The starting design was a 94-residue helical minibinder, modelled with its first two helices lying against an Aliarcobacter protein of the LprI lysozyme inhibitor family.

Target: MNRNILILGFTFLIATSSYALDCENAMDTYSLKECAKIDYDKADKKLNKTYKQVMSLLDDEGKELLKKSQRAWITFRDLNAEFQSDSMRGGTGQGLIYTSILTEMTIEREKELSIKLNQ

Starting design: MDFIFRLVVRASPKRAIAVLNALKADLIERYERGSIDEEKARRMIDFLEFLRRVLLSKDYDIDDVRRKLYRYREEFGFDEEVIEEFLEYLERRR

Modelled complex:
Amino acid sequence: MNRNILILGFTFLIATSSYALDCENAMDTYSLKECAKIDYDKADKKLNKTYKQVMSLLDDEGKELLKKSQRAWITFRDLNAEFQSDSMRGGTGQGLIYTSILTEMTIEREKELSIKLNQ
Amino acid sequence: MDFIFRLVVRASPKRAIAVLNALKADLIERYERGSIDEEKARRMIDFLEFLRRVLLSKDYDIDDVRRKLYRYREEFGFDEEVIEEFLEYLERRR
């Protein structure tokens, strides 16, 4: 009578996938707002890169003009996003709209500045 | 509210639907709390639902969609150019 059967217990260390943000399938307001922020950060980084490249092509007067226009544009961007999102004031959707407008304006500004890189 | 058209056009279809649903849910909650005027909430929800239905449809009448968008323009003051850009977007999708 053989009683020496070793039972090896499998302990599955289930690597629980973290609830990582999946922007392709985001459906709740919190996830959608985080995805909009990611989109904005990407657009902002690209604009900053283009801005630095254009700056490097300019003489001192051109650099000063670009600095002034960019500061004014940032002010306008923020005020415009605030105005355009005001229809959702007091709700959780306001932030989503606000960030989406910032992203749109930042993409368009990058395109506008990038024209100088092709001249 | 012109931004809604541009947001929808730039997003993937699934994400556009998710955004429209999230905005509708926000308005419904605020209506139930009494923190938004009933008439304003109903008009905004009707518009968002209209956009959602158009985006899910594969068989819409573009002339009917245009007519309804211009009616919403009377209520919300949408730019004519933004409406026409959205209609062009819809035609590219078919």
């Amino acid at each position: 009578m053989n009683r020496n059967i070793l039972i090896l217990g499998f302990t599955f260390l289930i690597a629980t996938s973290s609830y990582a943000l999946d922007c392709e399938n985001a459906m709740d307001t919190y996830s959608l707002k985080e995805c909009a922020k990611i989109d904005y950060d990407k657009a902002d980084k690209k604009l900053n890169k283009t801005y630095k490249q254009v700056m490097s092509l300019l003489d001192d007067e051109g650099k000063e003009l670009l600095k002034k226009s960019q500061r004014a544009w940032i002010t306008f961007r923020d005020l415009n996003a605030e105005f355009q999102s005001d229809s959702m004031r007091g709700g959780t959707g306001q932030g989503l709209i606000y960030t989406s407008i910032l992203t749109e304006m930042t993409i368009e500004r990058e395109k506008e500045l990038s024209i100088k890189l092709n001249q | 509210m012109d931004f809604i058209f541009r947001l929808v056009v730039r997003a993937s279809p699934k994400r556009a639907i998710a955004v429209l649903n999230a905005l509708k849910a926000d308005l419904i909650e605020r209506y139930e709390r009494g923190s938004i005027d009933e008439e304003k909430a109903r008009r905004m929800i009707d518009f968002l639902e209209f956009l959602r239905r158009v985006l899910l449809s594969k068989d819409y009448d573009i002339d009917d969609v245009r007519r309804k968008l211009y009616r919403y323009r009377e209520e919300f003051g949408f730019d004519e150019e933004v409406i026409e850009e959205f209609l062009e977007y819809l035609e590219r999708r078919r």

The binder's first helix rested on the target's Gln84, Ile97, Ser100, Ile101 and Glu104. Its second ran from the target's Asn25, Leu32 and Asp39 to a glycine-rich loop around Met88 to Gly93. All structures and outcomes here were computed, and none was checked by experiment.

## Position 3

The first variant put glycine in place of Phe3, which had packed against the target's Gln84, Ile97 and Ile101. Predicted binding was stronger, and this became the working design. The backbone of Gly3 hydrogen-bonded to Gln84, while the binder's Arg6 and Leu7 took up Ile101 and Ile97. Removing the ring may have let the helix settle closer.

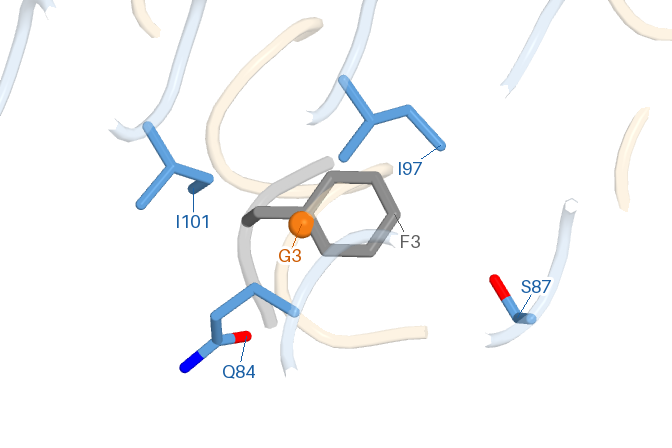
Glycine in place of Phe3 near the target's Gln84, Ile97 and Ile101, with the old side chain gray, the new residue orange and the target blue. Each close-up shows one of several predicted models, with close polar atoms joined by dashes; the text goes by what most predictions agree on, which may be fewer bonds.

## Position 14

Alanine went in place of Lys14, a hydrogen-bond partner of the target's Asn25. The variant badly underperformed in silico and could not be placed reliably. A methyl group cannot make that bond, which may have anchored this end of the helix.

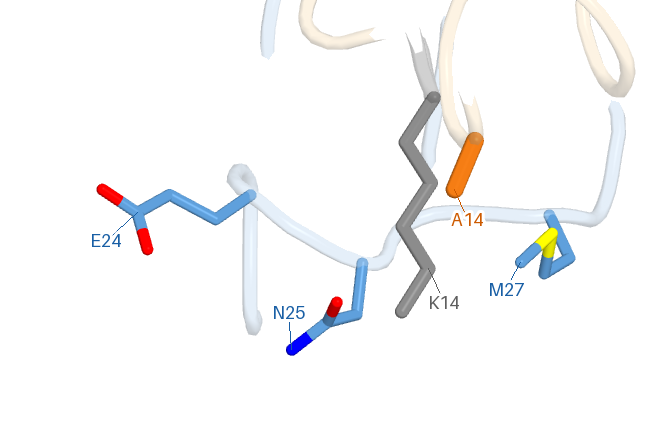
Alanine in place of Lys14, with the target's Glu24, Asn25 and Met27.

## Position 18

Next came isoleucine in place of Ala18, which sat against the target's Leu32. Predicted affinity fell sharply, and no convincing binding arrangement emerged. The space was probably too tight for a larger side chain.

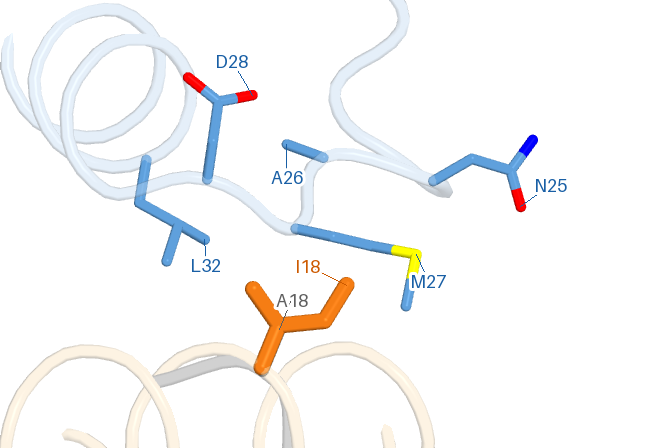
Isoleucine in place of Ala18, overlaid on the earlier pose near the target's Ala26, Met27 and Leu32.

## Position 10

Histidine was tried in place of Arg10, which lay against the target's Glu104 and formed a salt bridge with it. The modelled interaction got stronger, and the mutation was kept. His10 still touched Glu104, without the salt bridge. A compact ring may fit better here, though the contacts did not explain the gain.

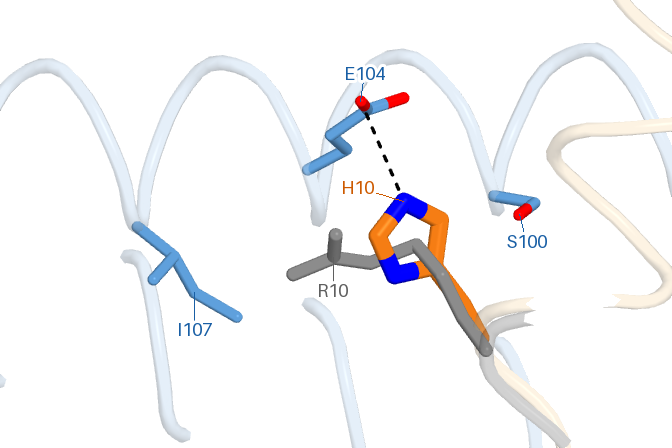
Histidine in place of Arg10, with the target's Ser100, Glu104 and Ile107.

## Position 23

This variant had glutamine in place of Leu23, which nestled against the target's Met88 and Gly93. It was predicted to destabilize the complex severely, and its position on the target was uncertain. Burying a polar amide on this greasy patch was probably costly.

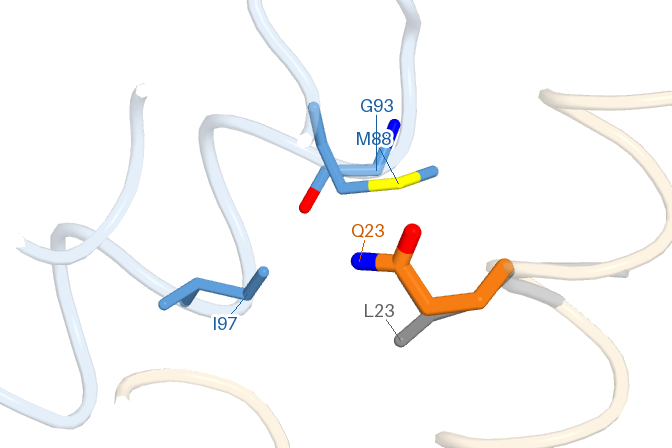
Glutamine in place of Leu23, overlaid on the earlier pose by the target's Met88, Gly93 and Ile97.

## Position 30

Lysine was put in place of Arg30, which hydrogen-bonded to the backbone of the target's Arg89 and leaned on Gly91. Predicted binding was far weaker, with no dependable model of the complex. Lysine kept the charge, so arginine's reach and flat, hydrogen-bonding guanidinium group likely mattered.

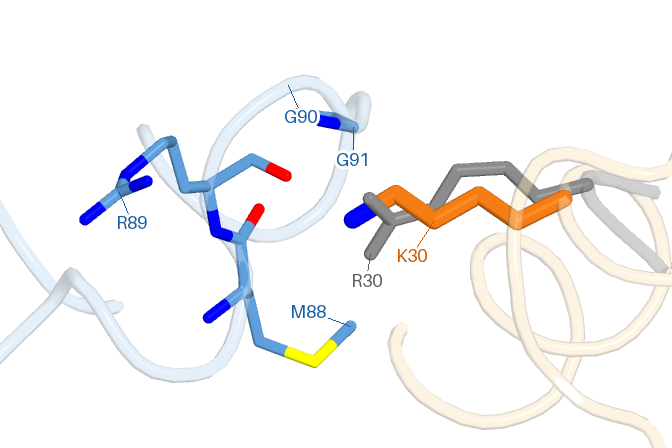
Lysine in place of Arg30, overlaid on the earlier pose beside the target's Met88 to Gly91.

## Position 26

Tyrosine went in place of Asp26, which fitted against the target's Met88, Gly91 and Thr92 and hydrogen-bonded to the backbone of Thr92 and Gly93. The modelled interaction got much weaker, and the binder found no well-defined seat. A short carboxylate suits a loop's backbone amides, whereas a bulky ring probably could not fit among them.

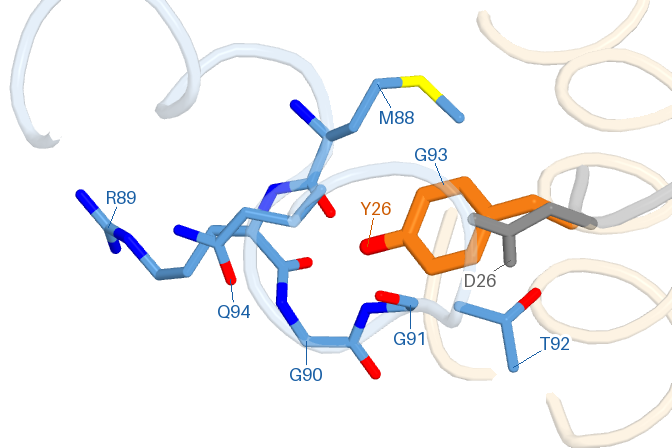
Tyrosine in place of Asp26, overlaid on the earlier pose at the target's Met88 to Gln94.

## Position 7

The next mutation was methionine in place of Leu7, then touching the target's Leu96 and Ile97. Predicted affinity rose, and Met7 joined the working design. It lay against Ile97 and Ser100, while the binder's Ile4 and Leu23 reached Ile97 and Val19 reached Leu96. The flexible, unbranched chain may have let its neighbours close around this hydrophobic patch.

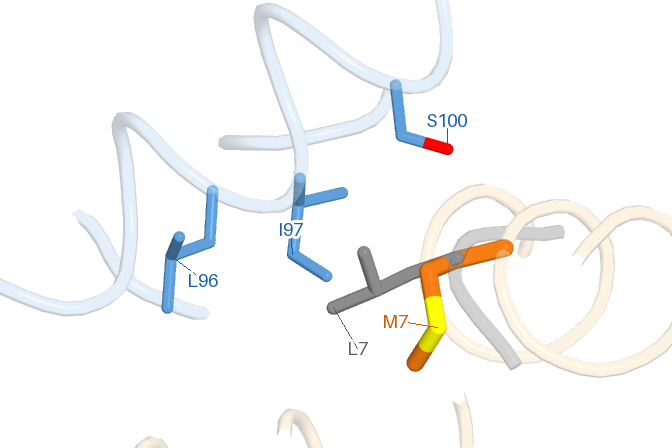
Methionine in place of Leu7, with the target's Leu96, Ile97 and Ser100.

## Position 44

In the third helix, arginine was tried in place of Met44, which only grazed the target's Ser87 and Met88. This variant underperformed the working design in silico. Arg44 merely brushed Ser87, and the binder's Arg15 lost a hydrogen bond to the backbone of the target's Cys23. A charge may be unwelcome so near the target's Met88.

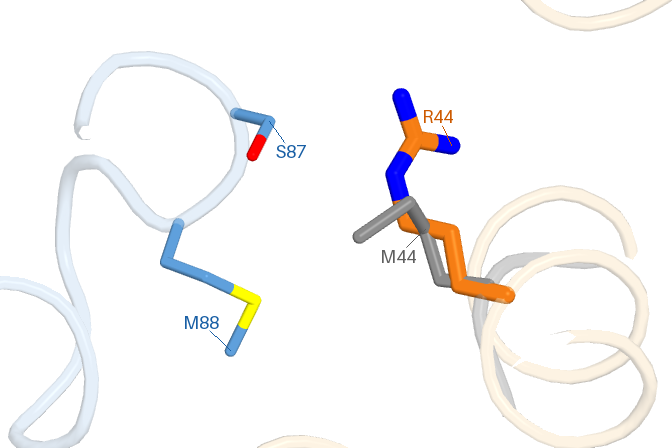
Arginine in place of Met44, with the target's Ser87 and Met88.

## Position 30 again

Tyrosine was put in place of Arg30, then bonded to the backbone of the target's Arg89 and resting on Gly90 and Gly91. Predicted affinity fell steeply. Tyr30 did hydrogen-bond to the backbone of Met88, Arg89 and Gly91, but the binder's Ile4 and Met7 came away from the target's Ile97. Accommodating the rigid ring may have shifted the whole binder.

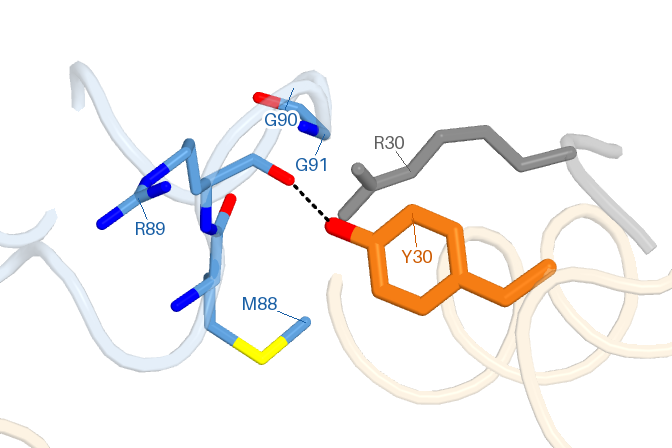
Tyrosine in place of Arg30, with the target's Met88 to Gly91.

## Positions 19 and 25

Two mutations came together: alanine in place of Val19, which packed against the target's Leu32 and Leu96, and glutamate in place of Ala25, which had no lasting contact. The pair was predicted to stabilize the complex, and both were carried forward. Ala19 only skimmed those leucines, the binder's Met7 reached Leu96, and Glu25 stayed clear of the target. Less bulk at 19 may have eased the fit, but neither mutation was tested alone.

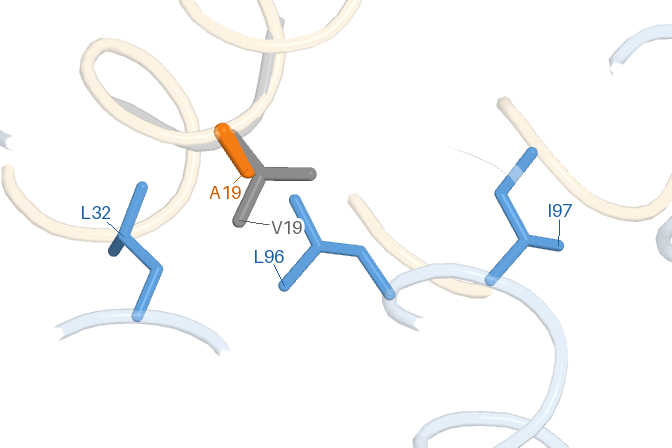
Alanine in place of Val19, with the target's Leu32, Leu96 and Ile97.

## Position 44 again

On this new background, arginine again went in place of Met44, still at the fringe of the target's Ser87 and Met88. Predicted binding was weaker. Arg44 now hydrogen-bonded to the backbone of Ser87, but an exposed bond probably could not repay the loss of a nonpolar side chain.

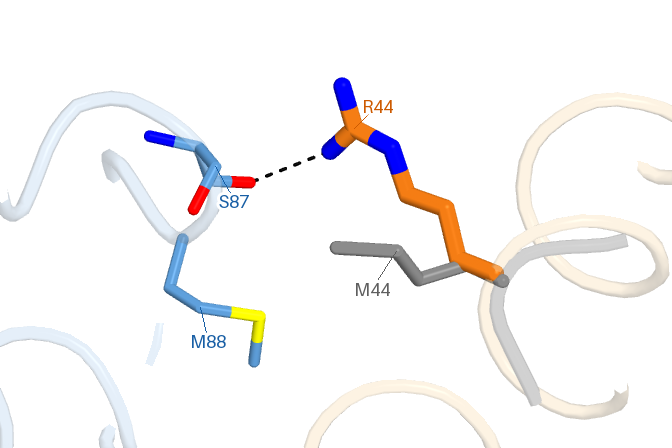
Arginine in place of Met44, beside the target's Ser87 and Met88.

## Positions 9 and 30

This variant combined alanine in place of Val9, which made no regular target contact, with methionine in place of Arg30, by now bonded to the backbone of the target's Met88 and Arg89. The modelled interaction weakened greatly. Met30 rested on Met88 and Gly91 without those bonds, and a new salt bridge from the binder's Arg6 to the target's Glu104 did not compensate. The lost bonds were a plausible cause, though Ala9 may have contributed.

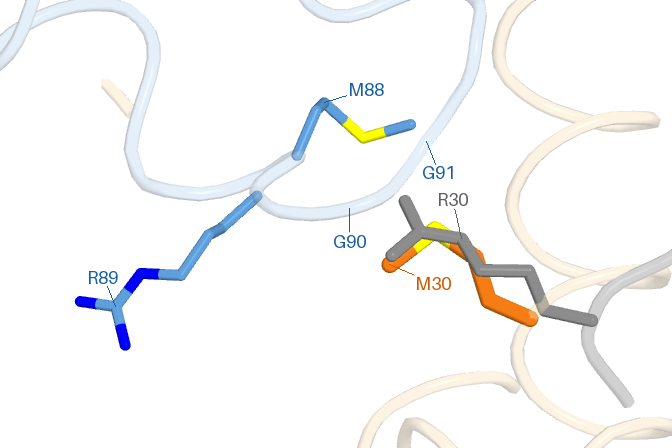
Methionine in place of Arg30, with the target's Met88 to Gly91.

## Position 48

Valine was tried in place of Leu48, which sat away from the interface. Predicted affinity was essentially unchanged, and the mutation was not kept. Val48 also stayed off the target, and the binder seemed to tolerate the smaller side chain.

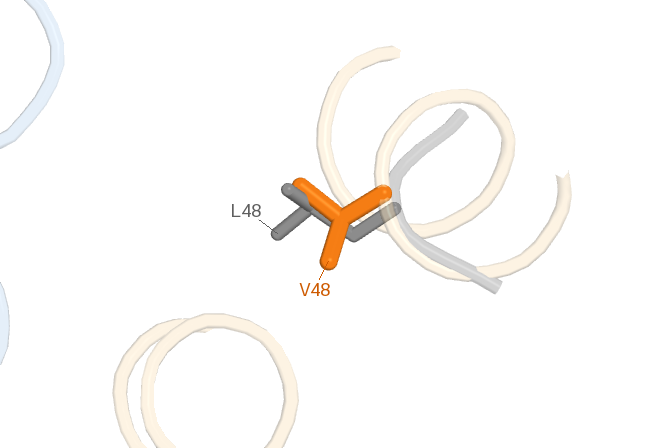
Valine in place of Leu48, with no target residue close enough to draw.

## Position 85

Lysine went in place of Glu85, a fifth-helix residue out of the target's reach. The variant performed about equally in silico, so Glu85 stayed. Lys85 made no steady contact either, and the charge reversal was probably too remote to matter.

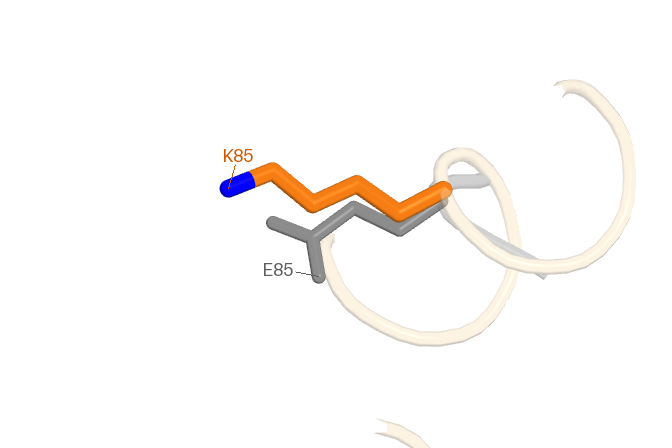
Lysine in place of Glu85, with no target residue near enough to show.

## Position 30 alone

Methionine was now put in place of Arg30 by itself, at the residue bonded to the backbone of the target's Met88 and Arg89. The mutation was predicted to destabilize the complex. Met30 touched only Gly91, and a new bond from the binder's Arg33 to the backbone of Gly90 did not make up the difference. The loss was smaller than with Ala9 present, suggesting that Val9 helped, perhaps by supporting the binder's fold.

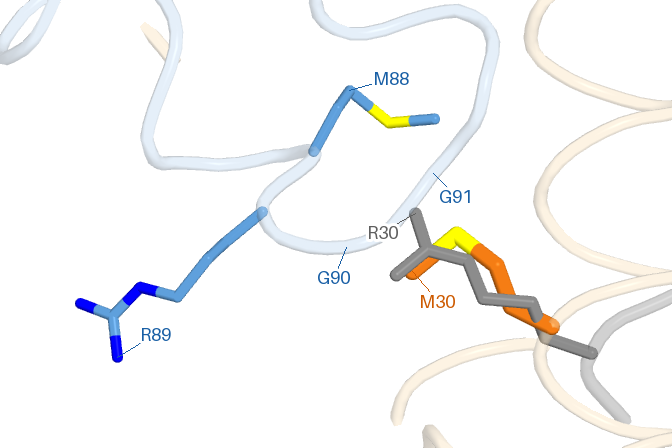
Methionine in place of Arg30, beside the target's Met88 to Gly91.

## Position 18 again

Lysine was tried in place of Ala18, still against the target's Leu32. Predicted binding was much weaker. Lys18 spread over the target's Asn25, Ala26, Met27 and Leu32, but, as with isoleucine, the added bulk probably crowded a close approach.

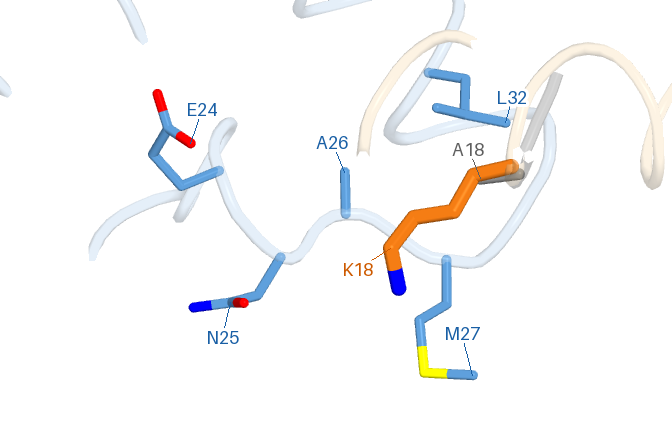
Lysine in place of Ala18, with the target's Asn25, Ala26, Met27 and Leu32.

## Position 26 again

Glutamine went in place of Asp26, the partner of the target's Thr92 and Gly93 backbone. Predicted affinity fell a long way. Gln26 bonded to the backbone of Met88 and Gly93 but lost Thr92, and the binder's Arg30 gave up its bond to Met88. The longer, neutral amide seemed a poor substitute for the carboxylate.

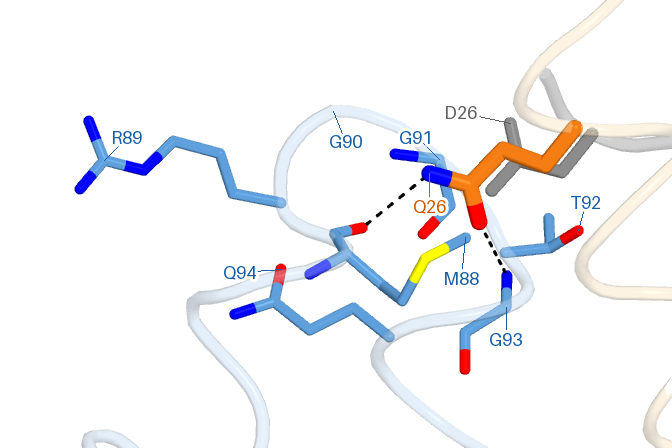
Glutamine in place of Asp26, with the target's Met88 to Gln94.

## What the target wants

The best design carried Gly3, Met7, His10, Ala19 and Glu25. It far outperformed the starting design in silico, and its interface was predicted with confidence.

Final design: MDGIFRMVVHASPKRAIAALNALKEDLIERYERGSIDEEKARRMIDFLEFLRRVLLSKDYDIDDVRRKLYRYREEFGFDEEVIEEFLEYLERRR

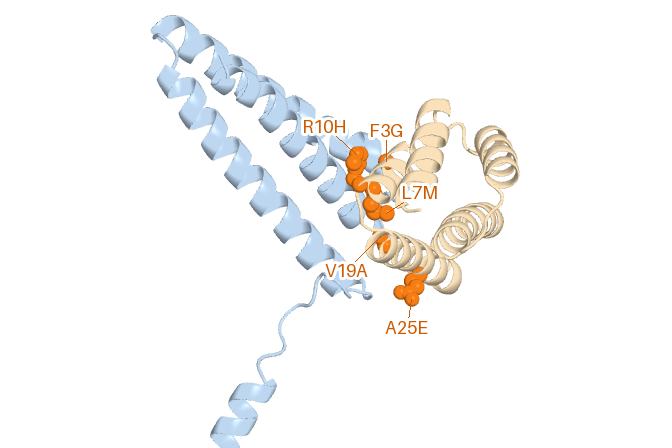
The final complex, with the target pale blue, the binder pale orange and the changed side chains as orange spheres.

The predictions favored a second helix held at both ends. At the target's glycine-rich loop, that meant aspartate at binder position 26 and arginine at 30 to bond with the backbone, and a nonpolar leucine at 23 against Met88. At the other end, it meant lysine at 14 for the target's Asn25 and a small alanine at 18 against Leu32. The binder's Arg15 paired with Asp39 and its Leu27 lay on Met88, though neither was varied.

Along the first helix, the predictions favored glycine at 3 by the target's Gln84, flexible methionine at 7 over Leu96, Ile97 and Ser100, and histidine at 10 against Glu104. Ala19 and Glu25 were favored only as a pair. They argued against bulk at 18, a polar residue at 23, arginine at 44, and every replacement tried at 14, 26 and 30. Extra contacts did not by themselves improve predicted binding, and close fit appeared to count for more.